# A nanobody against the DUF218 domain

How do you bind a surface where oily and charged side chains sit side by side? Covering a leucine releases water and usually pays. Covering a glutamate takes away its water, so the binder must offer a polar partner in return. Our target, a DUF218 domain from Legionellaceae, presents both kinds of residue along one helix.

Nothing here is measured in a lab: the structures are predictions, and each effect is judged from the computed interface.

Here is the target: MENIILILGSYNNDHGELSHIAISRLMKGISDYKEHINSKILITGGCGDHFNRTDKPHTFYAKRFLMENKISRDDILGEVESTYTLEDALLAKEVIDKHSPEKIIIVTSDFHMSRVQFIFNSIFNNYQLQYSAATTCVSTEEYNVILSQEEKKLEAIKQKIKGYPNGIPCY

And the starting nanobody: QVQLQESGGGLVQAGGSLRLSCAVSGIDENFRLSYWYRQAPGKQRELVAIITRSGTTFYADSAKGRFTISRDNTKNTVYLQMDNLKPEDTAVYYCNAKLNSREYWGQGTQVTVSS

The predicted pose of the binder on its target:
Amino acid sequence: MENIILILGSYNNDHGELSHIAISRLMKGISDYKEHINSKILITGGCGDHFNRTDKPHTFYAKRFLMENKISRDDILGEVESTYTLEDALLAKEVIDKHSPEKIIIVTSDFHMSRVQFIFNSIFNNYQLQYSAATTCVSTEEYNVILSQEEKKLEAIKQKIKGYPNGIPCY
Amino acid sequence: QVQLQESGGGLVQAGGSLRLSCAVSGIDENFRLSYWYRQAPGKQRELVAIITRSGTTFYADSAKGRFTISRDNTKNTVYLQMDNLKPEDTAVYYCNAKLNSREYWGQGTQVTVSS
Repeated sequence: MENIILILGSYNNDHGELSHIAISRLMKGISDYKEHINSKILITGGCGDHFNRTDKPHTFYAKRFLMENKISRDDILGEVESTYTLEDALLAKEVIDKHSPEKIIIVTSDFHMSRVQFIFNSIFNNYQLQYSAATTCVSTEEYNVILSQEEKKLEAIKQKIKGYPNGIPCY
Repeated sequence: QVQLQESGGGLVQAGGSLRLSCAVSGIDENFRLSYWYRQAPGKQRELVAIITRSGTTFYADSAKGRFTISRDNTKNTVYLQMDNLKPEDTAVYYCNAKLNSREYWGQGTQVTVSS
């Protein structure tokens, strides 16, 4: 295969319904999949109180969404049961190294991109990376809250400090 | 019952070395992710290093170039080799690991680096 489309997981509610953020990432990933021949899809997201409190991983719901949008099961490489962004990268690398793609297209939300690039450039330094941003359609007030949280998380990982401020995992 | 037990801590002079071990019992499968954390008195617990089942590693900046995380899957054990130790490395060191949806912590081992 030439390309792996890596779609980073987001939120689902306690009934397994994907958030608007999760759906925007999946739709952007489907668009990238359609634009690149010989592409396979890899999805991330396990269970955790801050994003998925159900007994199935976030990837279960994401995979169902992909298949409902006509992505063949054979084109879904796997599911990575990660709980935060650093784990997304580390666990995805284990899968990706087995396939040796020519390029990895990393799909995440526009607000999350700075932190994702910082982490993935460090861990996937032996691969050709392309970043694909999904547009986040929320109120300006909600977007500013999300950005503020992302800025804190980015600063924490840049300093490599392991504080758990307010229950949010560093990295 | 799955249990993680750290060992290998102690008192060491600055510039010295220690090797910590985290032995896993109660399970035959190796963890997908294994971590070393540390916590100095009055400070928040911080990440030191991560290793995956396949051997991919990640280091905090404070550990790069001095510490090496490794694993022996046949013994179900994770190690932290700490070289060129400094007084600021004094902390309780914890191993942590994840399997499926469960997270496991050891009780910690004290490392004290004297000047």

Numbering runs sequentially along each chain, without an antibody scheme. At the start, binder L33, I50, T52 and F58 cover the target's L86, L90 and L91. Binder Y35 and K98 meet target E87, while the CDR2 loop hydrogen-bonds to target E94. Each mutant is built on the best design so far, which we call the working design.

## CDR2 and target E94

We begin with S54R and T56V, and this mutant scores above the start. T56 only grazes the target, whereas V56 rests against target K93 and E94. R54 gives up serine's side-chain hydrogen bond to E94, keeps the backbone one, and brings its positive charge near the target's own K98. Better packing by valine may outweigh those costs, but the swaps come together, so neither can take the credit. Both enter the working design.

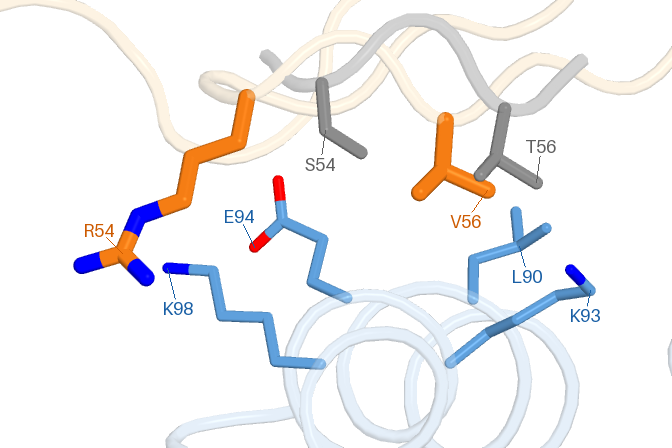
S54R and T56V, with old side chains in gray, new ones in orange, and target L90, K93, E94 and K98 in blue. Only one of the repeated predictions is pictured each time, with dashes for its possible hydrogen bonds; the text follows the consensus of the predictions, so the two can differ.

## The helix face around target E87

With R32H and L33R, predicted affinity falls sharply, and the nanobody can no longer be placed reliably. In the working design, R32 merely brushes the target, while L33 lies against target E87, L90 and L91. Arginine might seem a good match for that glutamate, but pressing a charge against the leucines is probably costly. We keep neither swap.

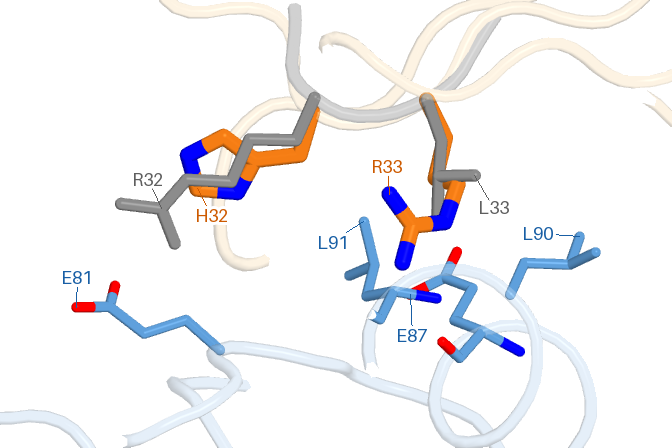
L33R and R32H overlaid on the working design's pose, beside target E81, E87, L90 and L91.

Now pair R32H with Y35L, and the mutant ranks level with the working design. H32 still skims target L91. L35 loses tyrosine's hydrogen bond to target E87, and binder K98 loses contact with target Y84, with no evident net cost. So that hydrogen bond looks dispensable here, and L33R becomes the likelier cause of the previous drop. The working design stays as it is.

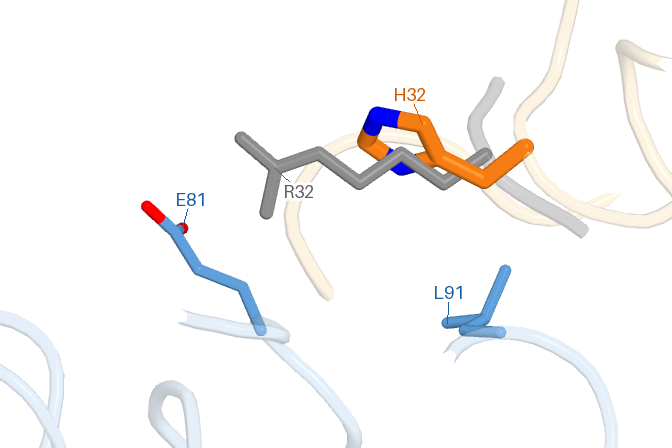
R32H beside target E81 and L91.

Next come L33F and T52Y, which together score far below the working design. L33 and T52 both lie on target L90 and L91, and T52 also hydrogen-bonds to E94. The aromatic rings may be too bulky for this close fit, although the mutant has no trustworthy pose in which to check. Both swaps are dropped.

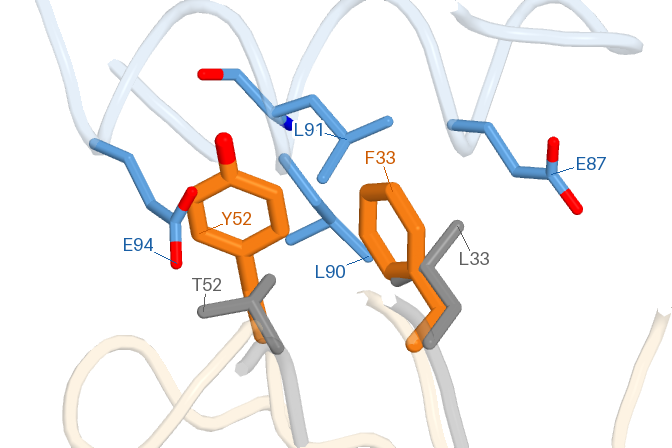
T52Y and L33F overlaid on the working design's pose, with target E87, L90, L91 and E94.

The combination of T52M, R54L, F58Y and N100I ranks far lower, and its placement is also uncertain. Methionine lacks the hydroxyl that T52 offers target E94. Tyrosine adds a hydroxyl to a ring that was resting on target I123 and I161. Either could hurt, but we cannot separate them from the other two swaps, and none is retained.

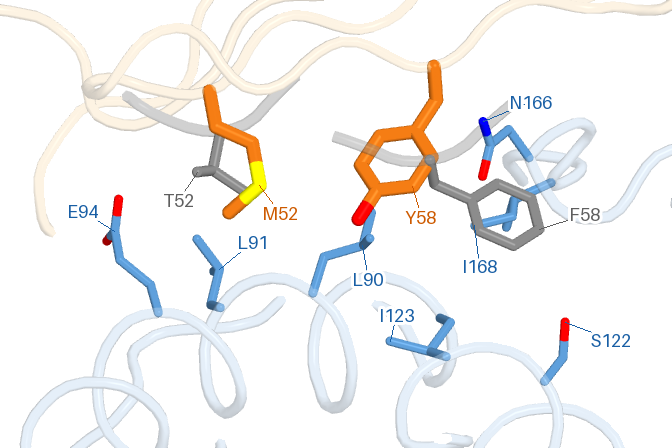
F58Y and T52M among target residues including L90, L91, E94 and I123.

Take Y35N alone, and predicted affinity falls. The hydrogen bond to target E87 disappears, and N35 finds no lasting contact. But recall that leucine loses the same bond without a net penalty, albeit alongside R32H. Perhaps this position benefits from a sizeable nonpolar body, which tyrosine and leucine have and asparagine lacks. Y35 stays.

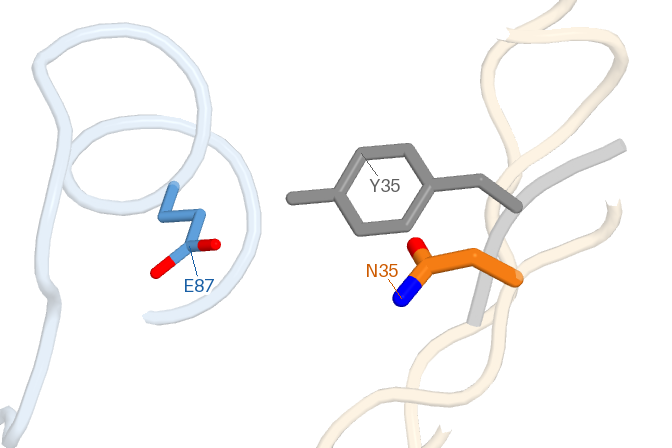
Y35N beside target E87.

One position over, S34A scores above the working design. Neither serine nor alanine makes steady contact with the target. The gains appear elsewhere: binder R53 makes a backbone hydrogen bond to target E94, and binder K98 hydrogen-bonds to target T83 and leans on E87. Alanine may settle the nanobody's own fold in a way that positions these residues, though the contacts do not show how. We carry S34A forward.

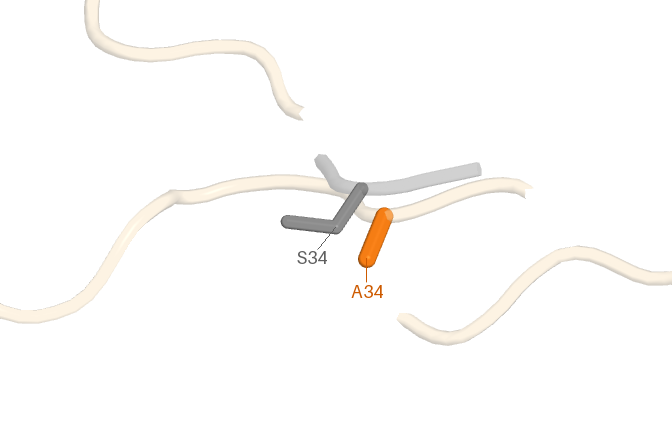
S34A, with no target residue near enough to be drawn.

## CDR3 and the loop at target E81

The next mutant combines R32L, G55Y, K98R and N100R, and it ranks higher. L32 stays against target L91 but gives up arginine's hydrogen bond to the backbone of target E81. Binder R98 now supplies such a bond, keeps the salt bridge to E87, and trades lysine's hydrogen bond to T83 for packing. Arginine's broad charged tip is well suited to serving several partners.

Y55 and R100 make only glancing contact, while binder Y37 gains a hydrogen bond to target K160. K98R is a tempting explanation, but it is not isolated. All four swaps join the working design.

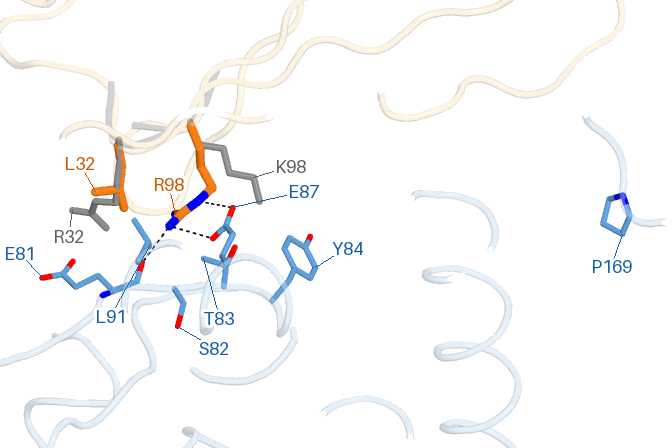
K98R and R32L with target residues including E81, T83, E87 and L91.

## The flanks of the leucine patch

F58W leaves predicted affinity about where it is. Like phenylalanine, tryptophan covers target L90 and I123, though it reaches K160 in place of I161. Framework contacts reshuffle: for example, binder L47 gains a backbone hydrogen bond with target K160, while binder D61 loses one with I161. There seems to be room for a larger ring but no reward, so we keep F58.

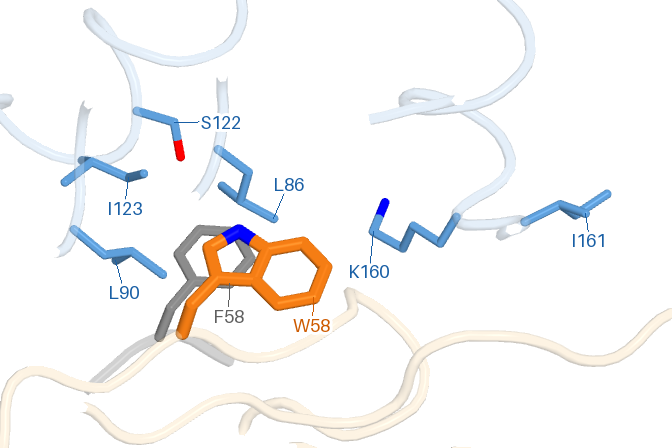
F58W amid target L86, L90, I123, K160 and I161.

Put Y35H together with F58N, and the mutant scores far below the working design. N58 still touches target L90 but lets go of I123 and I161. H35 hydrogen-bonds to target Y84 instead of E87, and the whole pose shifts. A small polar side chain is probably a poor cover for this oily patch, although the histidine may share the blame. Neither is kept.

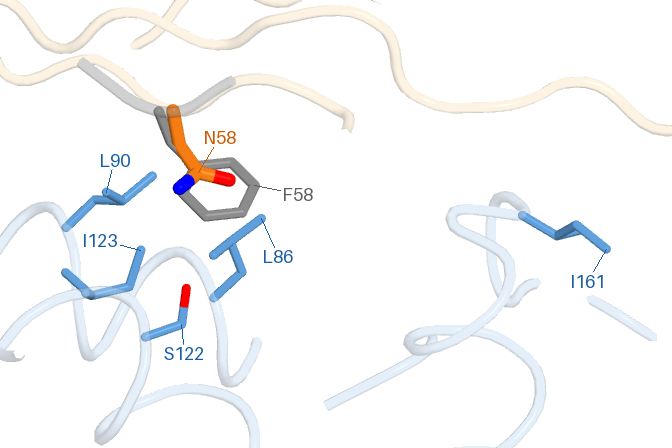
F58N with target L86, L90, I123 and I161.

For L33M with Y35R, the ranking is lower. Yet the contacts look attractive: M33 adds target L90 to its neighbours, and R35 turns the hydrogen bond with E87 into a salt bridge. Against that, binder E103 now sits near the like-charged E87, and binder S101 leaves target C47. Those changes, or the cost of partly burying arginine, may outweigh the gains. We set both swaps aside.

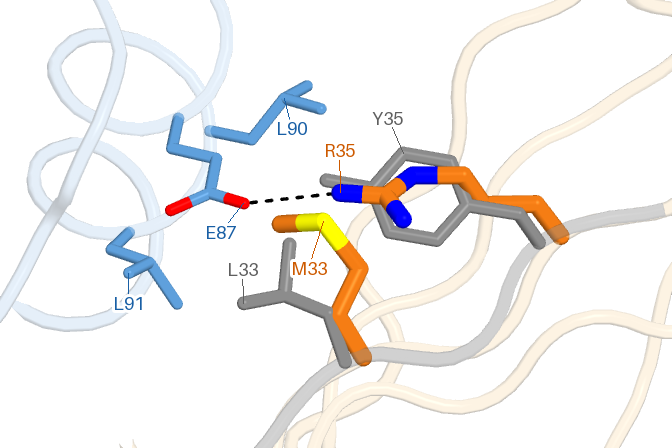
L33M and Y35R facing target E87, L90 and L91.

## The rim of the interface

With D28T and F31P in CDR1, predicted affinity rises. Neither position holds a contact with the target, before or after. The pose shifts, however, and binder R100 gains a salt bridge to target E81, while binder Y37 loses its bond to K160. Proline restricts the backbone, so a reshaped loop is one possible cause, and removing a negative charge from a binder that faces glutamates is another. Both swaps go into the working design.

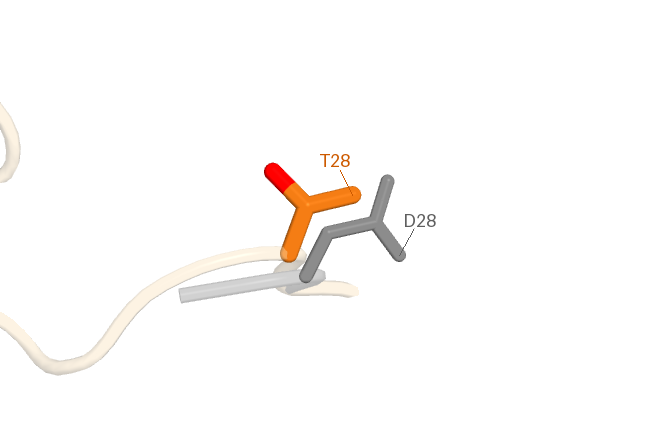
D28T, with no target residue within drawing distance.

In CDR3, S101M scores about the same as the working design. Methionine sits against target C47 just as serine does, and its extra length finds no new steady partner. We stay with serine.

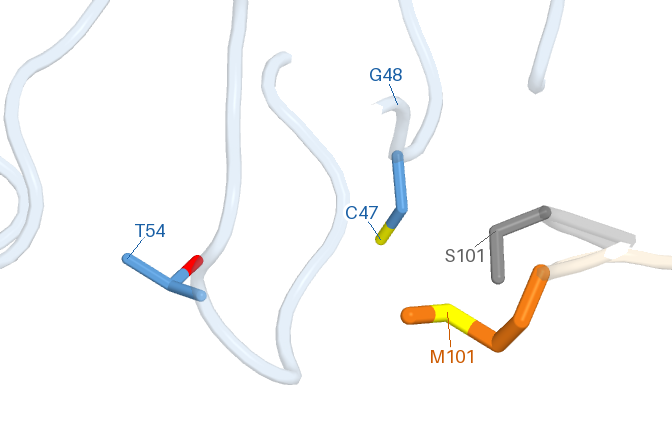
S101M near target C47, G48 and T54.

## CDR2, from target I123 to E94

The single swap F58I ranks far lower. In the current pose, phenylalanine spans target L86, L90 and I123, whereas isoleucine scarcely reaches the leucines. Its neighbours suffer too: binder I50 loses target L86, and binder V56 loses target K93. Since tryptophan is tolerated, the likely need is a broad, flat ring, with oiliness alone not enough. F58 remains.

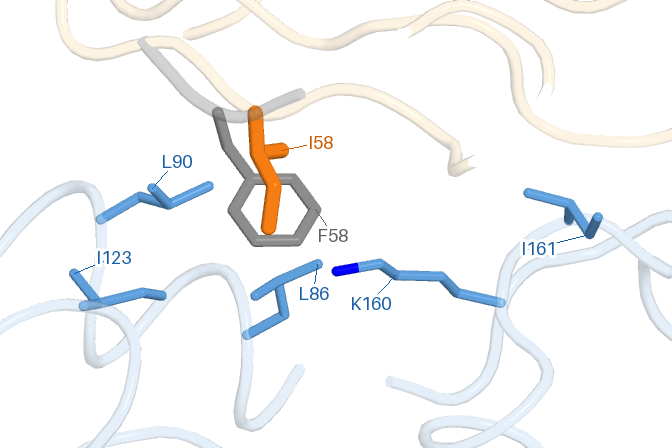
F58I with target L86, L90, I123, K160 and I161.

R54L with S101H brings no real change in predicted affinity. L54 keeps the backbone hydrogen bond and packing with target E94, and it removes the positive charge beside target K98. H101 rests on target C47 as serine does. Unless the two effects cancel, neither side chain seems to matter much, and the working design is unchanged.

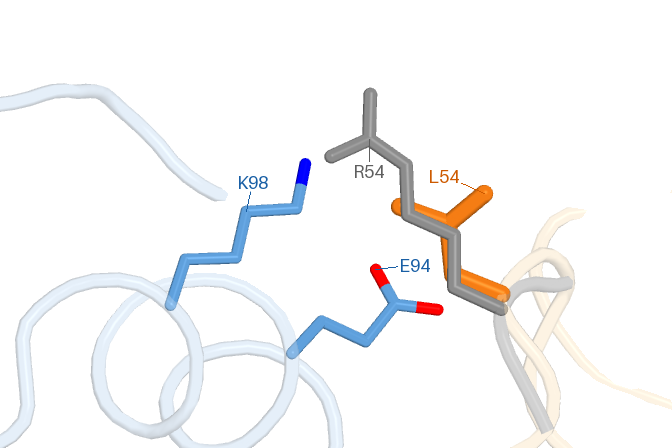
R54L beside target E94 and K98.

## What this target wants

The best design overall carries D28T, F31P, R32L, S34A, S54R, G55Y, T56V, K98R and N100R. It ranks far higher than the start, and its interface is predicted with confidence.

Its sequence is: QVQLQESGGGLVQAGGSLRLSCAVSGITENPLLAYWYRQAPGKQRELVAIITRRYVTFYADSAKGRFTISRDNTKNTVYLQMDNLKPEDTAVYYCNARLRSREYWGQGTQVTVSS

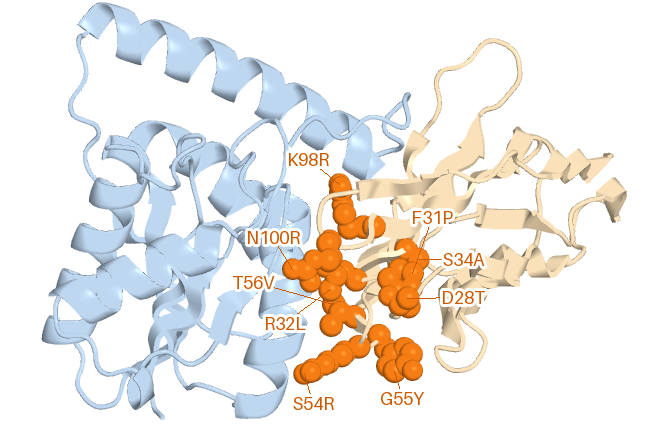
The final complex, with the target in pale blue, the binder in pale orange, and side chains that differ from the start as orange spheres.

So how do we cover leucines and glutamates at once? For the target's L86, L90, L91 and I123, the predictions favor modest side chains at binder L33, I50 and T52, together with phenylalanine or tryptophan at 58. Binder V56 extends the packing to target K93 and E94.

They also favor a partner for each glutamate. Target E94 takes hydrogen bonds from binder T52 and the backbone at 53 and 54. Target E87 pairs with binder R98 and Y35, and target E81 with binder R100. The side chains at binder 54 and 101 appear forgiving, while CDR1 positions that make no steady contact can still raise predicted affinity.

The clearest things to avoid are isoleucine at 58 and asparagine at 35, each tested alone. With less certainty, because the swaps come in groups, the predictions also disfavor asparagine at 58, arginine at 33 or 35, and much extra bulk at 33 and 52. What they favor is a snug, uncharged cover over the leucines, with positive charges reaching the glutamates from its edge.